A nanobody against an MGMT family protein from Pyrodictiaceae

Our target is an archaeal member of the MGMT family, a group known for repairing alkylated DNA, and the sequence may represent just one domain of the protein.

Target sequence: MGELDRPYKRKENLIDELVYTIVQLIPIGYTVTYKAIAELLCMHPRRVALALRRNIKPIIVPCHRVVGTRSLGGYTPANVGFKEKLLQLEGALTRSRKLLKRINSAKQLMELIFNCKGRNCIVIDDH

The site combines several helices, rich in hydrophobic side chains, with a loop near the C-terminus. Our binder is a nanobody, numbered sequentially along its chain rather than by an antibody scheme.

Starting nanobody: QVQLQESGGGLVQAGGSLRLSCAASGNILGLLLVGWYRQAPGKEREFVAAIVGFSNIYYADSVKGRFTISRDNAKNTVYLQMNSLKPEDTAVYYCASGARQYWGQGTQVTVSS

Co-folded model of the target and the binder:
Amino acid sequence: MGELDRPYKRKENLIDELVYTIVQLIPIGYTVTYKAIAELLCMHPRRVALALRRNIKPIIVPCHRVVGTRSLGGYTPANVGFKEKLLQLEGALTRSRKLLKRINSAKQLMELIFNCKGRNCIVIDDH
Amino acid sequence: QVQLQESGGGLVQAGGSLRLSCAASGNILGLLLVGWYRQAPGKEREFVAAIVGFSNIYYADSVKGRFTISRDNAKNTVYLQMNSLKPEDTAVYYCASGARQYWGQGTQVTVSS
Repeated sequence: MGELDRPYKRKENLIDELVYTIVQLIPIGYTVTYKAIAELLCMHPRRVALALRRNIKPIIVPCHRVVGTRSLGGYTPANVGFKEKLLQLEGALTRSRKLLKRINSAKQLMELIFNCKGRNCIVIDDH
Repeated sequence: QVQLQESGGGLVQAGGSLRLSCAASGNILGLLLVGWYRQAPGKEREFVAAIVGFSNIYYADSVKGRFTISRDNAKNTVYLQMNSLKPEDTAVYYCASGARQYWGQGTQVTVSS
């Protein structure tokens, strides 16, 4: 029996690890919204936020690159001020607090992760 | 680490079908982010289809309605069912895990007219 078929507690761990895997794919200079990750994984944005709050390896999993649609969101390892400085250092956030390469949809995130564009990356939701 | 092995390629007449397999060993998490790509001679490698998480499926426009991606969790295998094949589907097909971190060797698909 594979890990994907195991009881509820193990499935919850896999969900957290899936979120962390996606976040590790966000390059320096980019940010991704909780909404975009949630859409890609077919789950609620609150579940994505929970996974990120549980992240015990913030250096390896760059959770500071995950933001809200209307704000930077929180940053559990420290605070939102520190998150802001990290994003500025990475070139993702300007001094006027504008996010430059913010990914806010599953399609955009899919294009980033799978390195595809346009009609070669059309999202088809009929499963 | 994750090791991937594609199989199921071959020669088929236009209109025919093939099923490709991507068997994974190692870290099972890689099966949650699997994509199929293809590369025809003289062309860049292009995205074909992906399965993300437990049930989210994505296709390139050129294969929508003809190809179906699926995953068998018990066998740690992702499949690409290719129907209504056309000569332009001729390519080496690759599976990739972790959004292109790990690649298989590729399997040749040739569609004769």

The structures and outcomes that follow are predictions from a structural model, plausible but untested by experiment. Each mutant is built on, and compared with, the best design so far, which we call the incumbent. Substitutions always refer to the nanobody.

1. We begin in CDR1 with L32A, at a leucine that rests against the target's Leu18. The substitution is predicted to weaken binding. Alanine still reaches Leu18, and the nanobody's Leu33 and Ala99 gain contacts, but a methyl group probably covers this hydrophobic helix less well than leucine does.

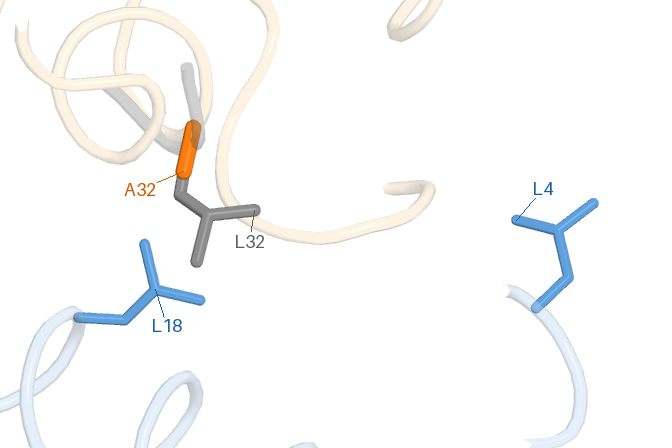
L32A near target Leu4 and Leu18, with the old side chain in gray, the new one in orange and target residues in blue. These views use one predicted model apiece and draw its polar contacts as dashes; a bond that most other predictions lack is treated as absent in the text.

2. V52S and N56I come together in CDR2. Val52 packs against the target's Leu40 and Phe114, while Asn56 hydrogen-bonds to the backbone of that same leucine. Predicted binding is greatly reduced. The model cannot place this mutant with confidence, so we have no new contacts to read. Serine gives up hydrophobic surface and isoleucine cannot make a side-chain hydrogen bond, so either or both could be responsible.

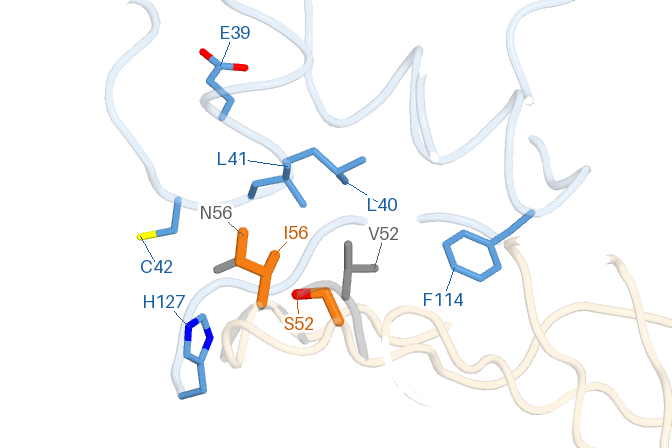
V52S and N56I, overlaid on the earlier pose, with target Glu39, Leu40, Leu41 and Phe114.

3. This mutant pairs V34T in CDR1 with R100Q in CDR3. Val34 only grazes the target's Phe114, and Arg100 lies against target Asn115. The pair is predicted to strengthen binding and becomes the incumbent. Thr34 remains marginal, whereas Gln100 packs against Phe114 and hydrogen-bonds to the backbone of target Ile113. The nanobody's Ile57 and Tyr59 also gain backbone hydrogen bonds to target Ile124 and Ile122, respectively. The glutamine's bond is an appealing explanation, but we cannot separate the two substitutions.

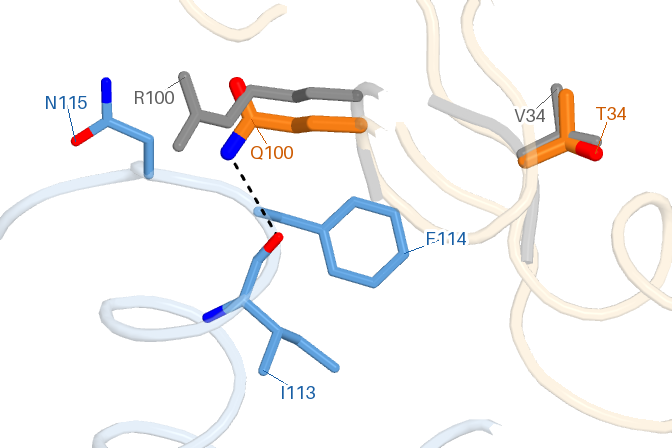
V34T and R100Q with target Ile113, Phe114 and Asn115.

4. Y58N replaces a CDR2 tyrosine that starts out against the target's Leu40, Met110 and Val123. The mutant scores far below the incumbent. Asn58 touches target Met110 and Ile122, and the nanobody's Phe47 loses its contact with Met110. A small polar amide seems a poor substitute for a broad ring on this greasy surface.

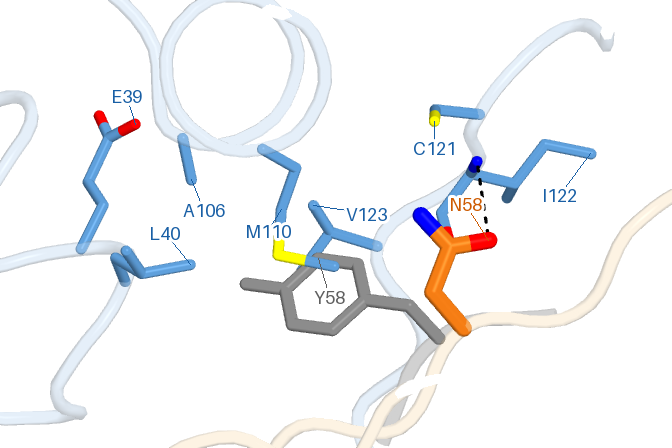
Y58N among target Leu40, Met110, Ile122 and Val123.

5. Next comes S55R, at a CDR2 serine that just brushes the target's Asp126. Predicted binding is essentially unchanged, and the incumbent stays. Despite the nearby negative charge, the arginine finds no stable partner, perhaps because it remains in solvent. The nanobody's Ile57 and Asp61 lose backbone hydrogen bonds, at no evident net cost.

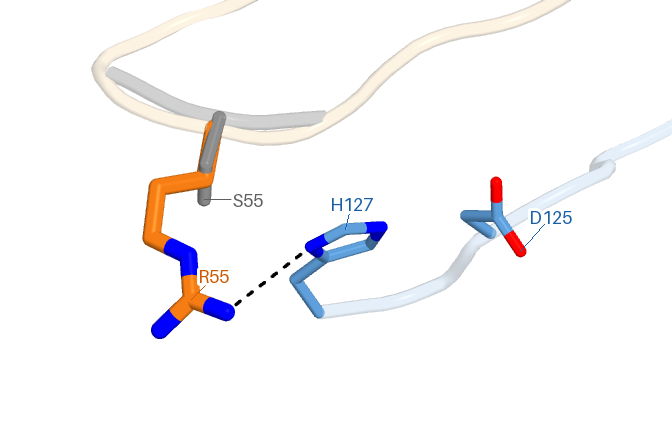
S55R near target Asp125 and His127.

6. G98Y puts a ring on a CDR3 glycine that hardly reaches the target's Leu25. This is predicted to boost binding, so we carry it forward. Tyr98 packs against target Thr21, and the nanobody's Tyr37 gains packing on target Phe114, although its Ala60 and Asp61 lose contacts with the target's loop. The ring probably covers helix surface that glycine leaves open.

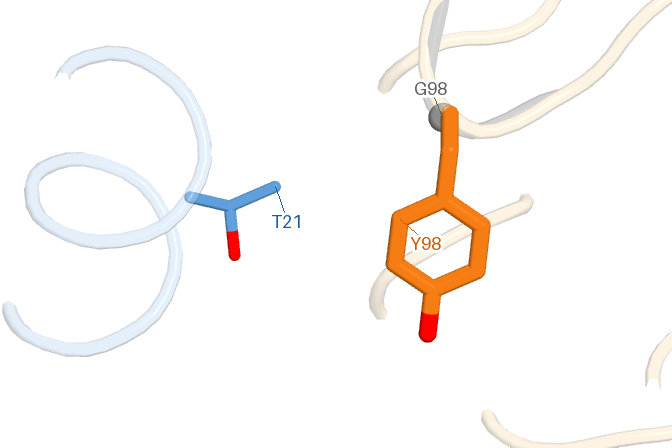
G98Y beside target Thr21.

7. Back in CDR1, we combine I28W and L29A. Ile28 skims the target's Leu14, and Leu29 leans on target Glu17. Together they are predicted to diminish binding. Trp28 now packs against Leu14, but Ala29 leaves Glu17 and only grazes Leu14. The lost leucine packing may outweigh what tryptophan adds, though neither substitution is tested alone.

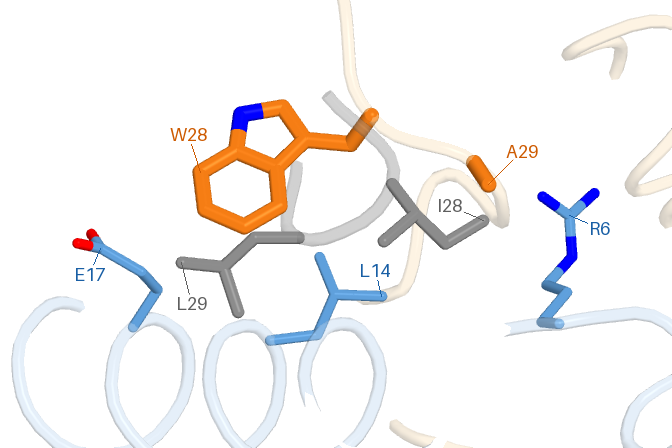
I28W and L29A with target Arg6, Leu14 and Glu17.

8. I28K changes that same isoleucine, which lightly touches target Leu14. The mutant scores about level with the incumbent, which we keep. Lys28 makes no lasting contact. Elsewhere the nanobody's Leu32 loses Leu14, while its Gln100 gains contacts with target Phe114 and Asn115. Isoleucine at this edge position apparently contributes little.

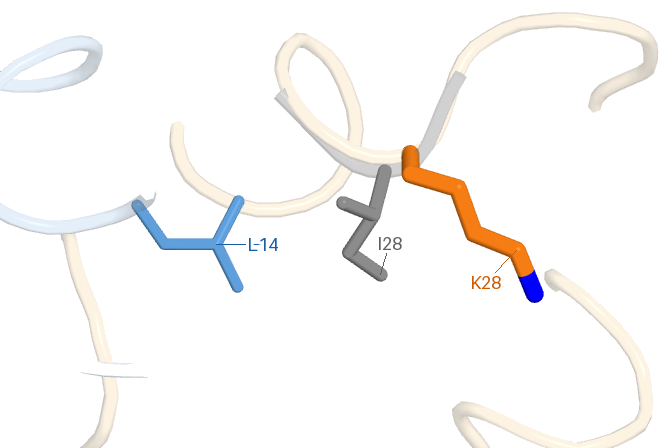
I28K near target Leu14.

9. A99V enlarges a CDR3 alanine that sits against the target's Ile113 and Phe114. Predicted binding is sharply reduced. The pose shifts, leaving Val99 with only a faint touch on target Thr21. The nanobody's Leu33 and Tyr98 both lose that threonine, and Tyr98 meets Phe114 instead. The likely lesson is that this spot has too little room for a branched side chain.

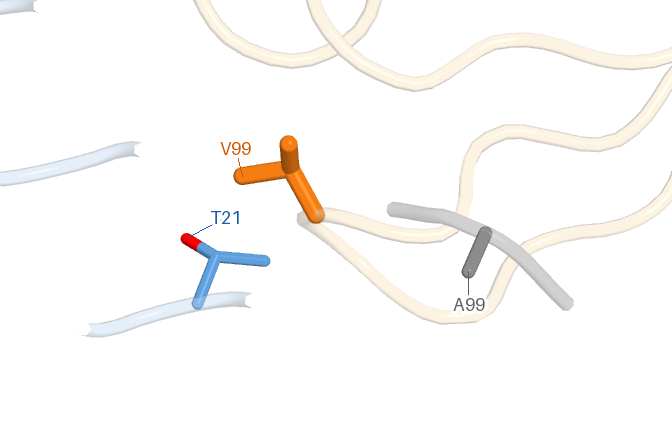
A99V near target Thr21, with the earlier nanobody overlaid on the new pose.

10. With Y59W we exchange aromatics at a CDR2 position that packs against target Ile124. The model predicts no real change in binding, so tyrosine stays. Trp59 keeps that packing and makes a backbone hydrogen bond with target Ile122, while the nanobody's Ala60 regains target Asn120. The larger ring seems to fit without offering any advantage.

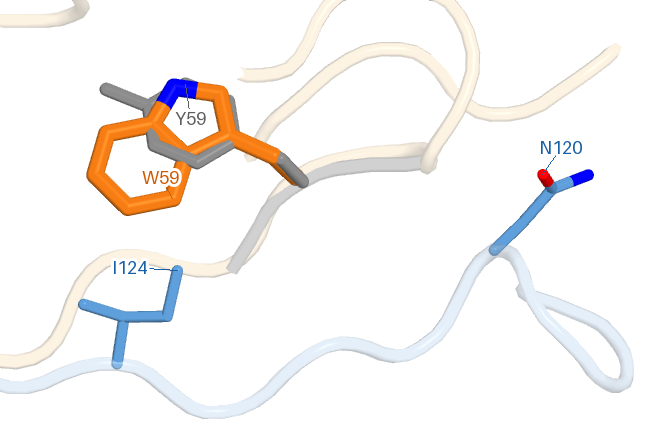
Y59W with target Asn120 and Ile124.

11. Y59I gives the same position, beside target Ile124, an aliphatic side chain. Predicted binding is improved, and this is our new incumbent. Ile59 retains the Ile124 contact. The framework engages target Asn120, with Phe47 and Ala60 packing against it and Asp61 making a backbone hydrogen bond, although the nanobody's Tyr37 and Tyr58 each lose some packing. A side chain more compact than either ring may let the framework settle against the target's loop.

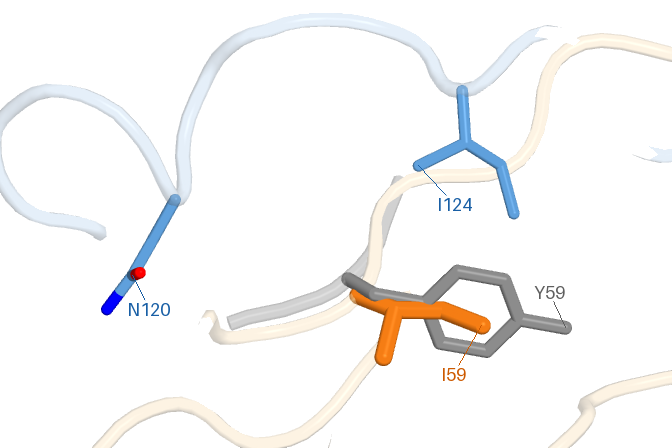
Y59I with target Asn120 and Ile124.

12. Y58M revisits Tyr58, which now lies against the target's Met110, Cys121, Ile122 and Val123. It is predicted to weaken binding substantially. Methionine keeps most of those partners and adds target Phe114, while the nanobody's Leu33, Phe47 and Phe54 lose some packing. The contacts alone hardly explain so large a drop. Perhaps a flexible chain cannot match the support of a rigid ring.

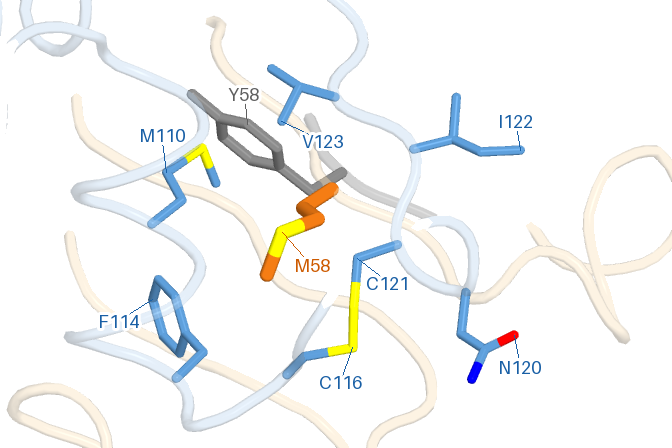
Y58M among target Met110, Phe114, Cys121, Ile122 and Val123.

13. Now we take G53I and Y98Q together. Gly53, in CDR2, is only just in reach of the target's Leu18 and Leu41, and Tyr98 rests on target Thr21. This mutant scores well below the incumbent. Ile53 finds no steady partner and Gln98 still meets Thr21, but the nanobody's Leu32 and Leu33 lose helix contacts. Replacing glycine may strain CDR2, or losing the ring may loosen nearby packing; the pair cannot tell us which.

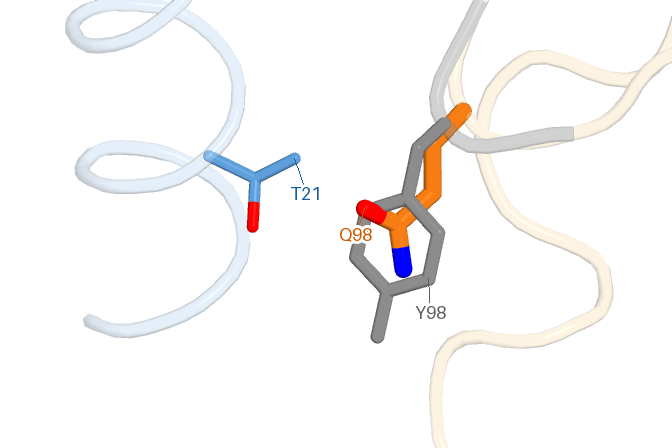
Y98Q, from the G53I and Y98Q mutant, beside target Thr21.

14. A99M tries a long, unbranched side chain in place of the alanine against target Ile113 and Phe114. The substitution is predicted to diminish binding greatly. Met99 packs instead against target Glu17, Leu18 and Thr21, and the nanobody's Leu33 loses Phe114. As with valine, the larger residue abandons alanine's partners, which suggests that size is the problem.

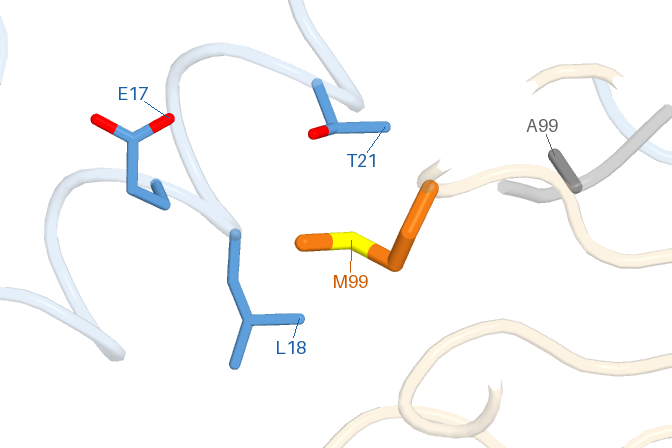
A99M with target Glu17, Leu18 and Thr21, the earlier nanobody overlaid on the new pose.

15. Q100Y replaces the glutamine that hydrogen-bonds to the backbone of target Ile113 and packs against target Phe114. Predicted binding is much reduced. Tyr100 makes no persistent contact, and the nanobody's Leu32, Phe47 and Val52 each lose packing. Glutamine probably offers a reach and hydrogen-bond geometry that neither tyrosine nor the original arginine reproduces.

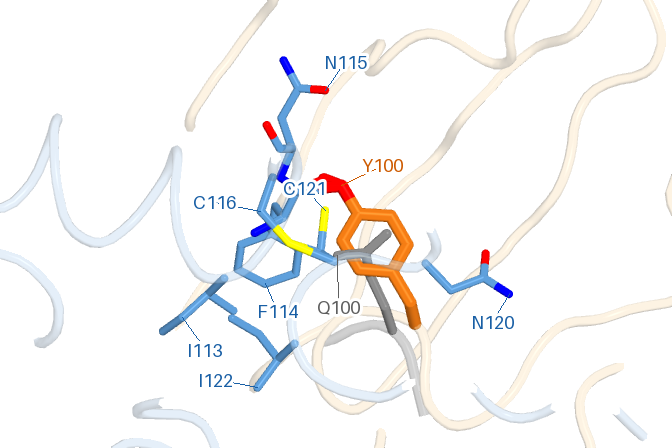
Q100Y with target Ile113, Phe114 and Asn115, the earlier nanobody overlaid on the new pose.

16. Y58T places a short, branched residue where tyrosine meets target Met110 and the loop from Cys121 to Val123. The result scores far below the incumbent. Of those partners Thr58 keeps only Met110, and the nanobody's Asn56 loses Val123. Together with asparagine and methionine, this suggests that bridging helix and loop takes a broad ring.

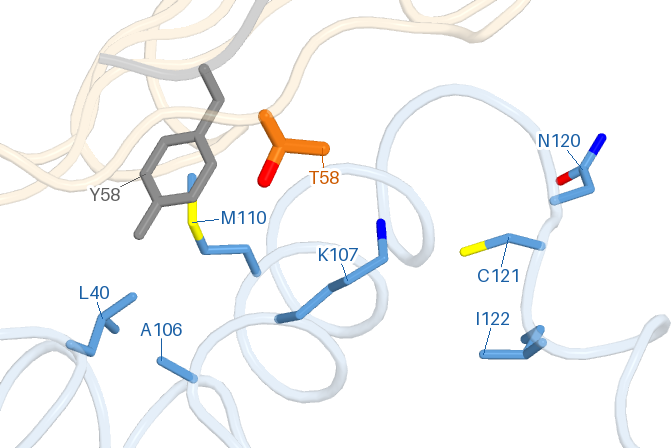
Y58T with target Met110, Cys121 and Ile122.

The best design overall is mutant 11, carrying V34T, Y59I, G98Y and R100Q. Its predicted binding is far better than that of the starting nanobody, and the model is confident in its interface.

Final nanobody: QVQLQESGGGLVQAGGSLRLSCAASGNILGLLLTGWYRQAPGKEREFVAAIVGFSNIYIADSVKGRFTISRDNAKNTVYLQMNSLKPEDTAVYYCASYAQQYWGQGTQVTVSS

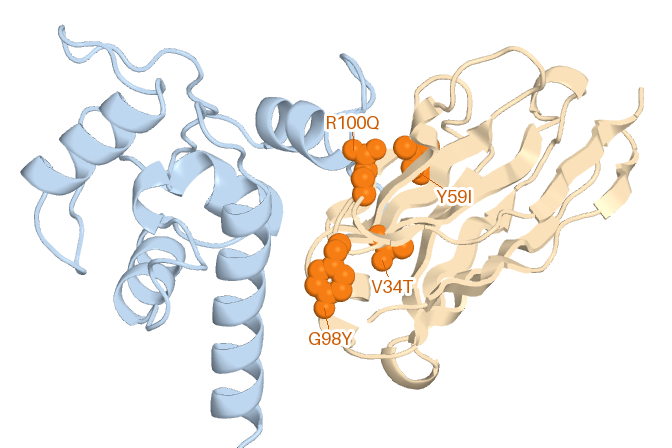
The final complex, with the target in pale blue, the nanobody in pale orange and side chains that differ from the start as orange spheres.

What does this target want? The predictions favor hydrophobic cover around its Met110 and Phe114, supplied chiefly by the nanobody's Phe47, Val52 and Tyr58, with Tyr37 hydrogen-bonding to the Phe114 backbone. Along the target helix from Leu14 to Ile22, they favor the nanobody's leucines at 29, 32 and 33, with Phe54 and Tyr98 alongside. At the target's C-terminal loop, the nanobody's compact Ile59 scores above either aromatic, while its Ile57 pairs with the backbone and its Asp61 forms a salt bridge with target Arg119.

The predictions also favor a small alanine at nanobody position 99 and amides at 56 and 100 that can reach the target's backbone, although the evidence for Asn56 comes from a paired substitution. Positive charge at position 28 or 55 brings no predicted gain. Avoid trimming the CDR1 leucines, enlarging Ala99, putting a ring in place of Gln100 or giving up the ring of Tyr58.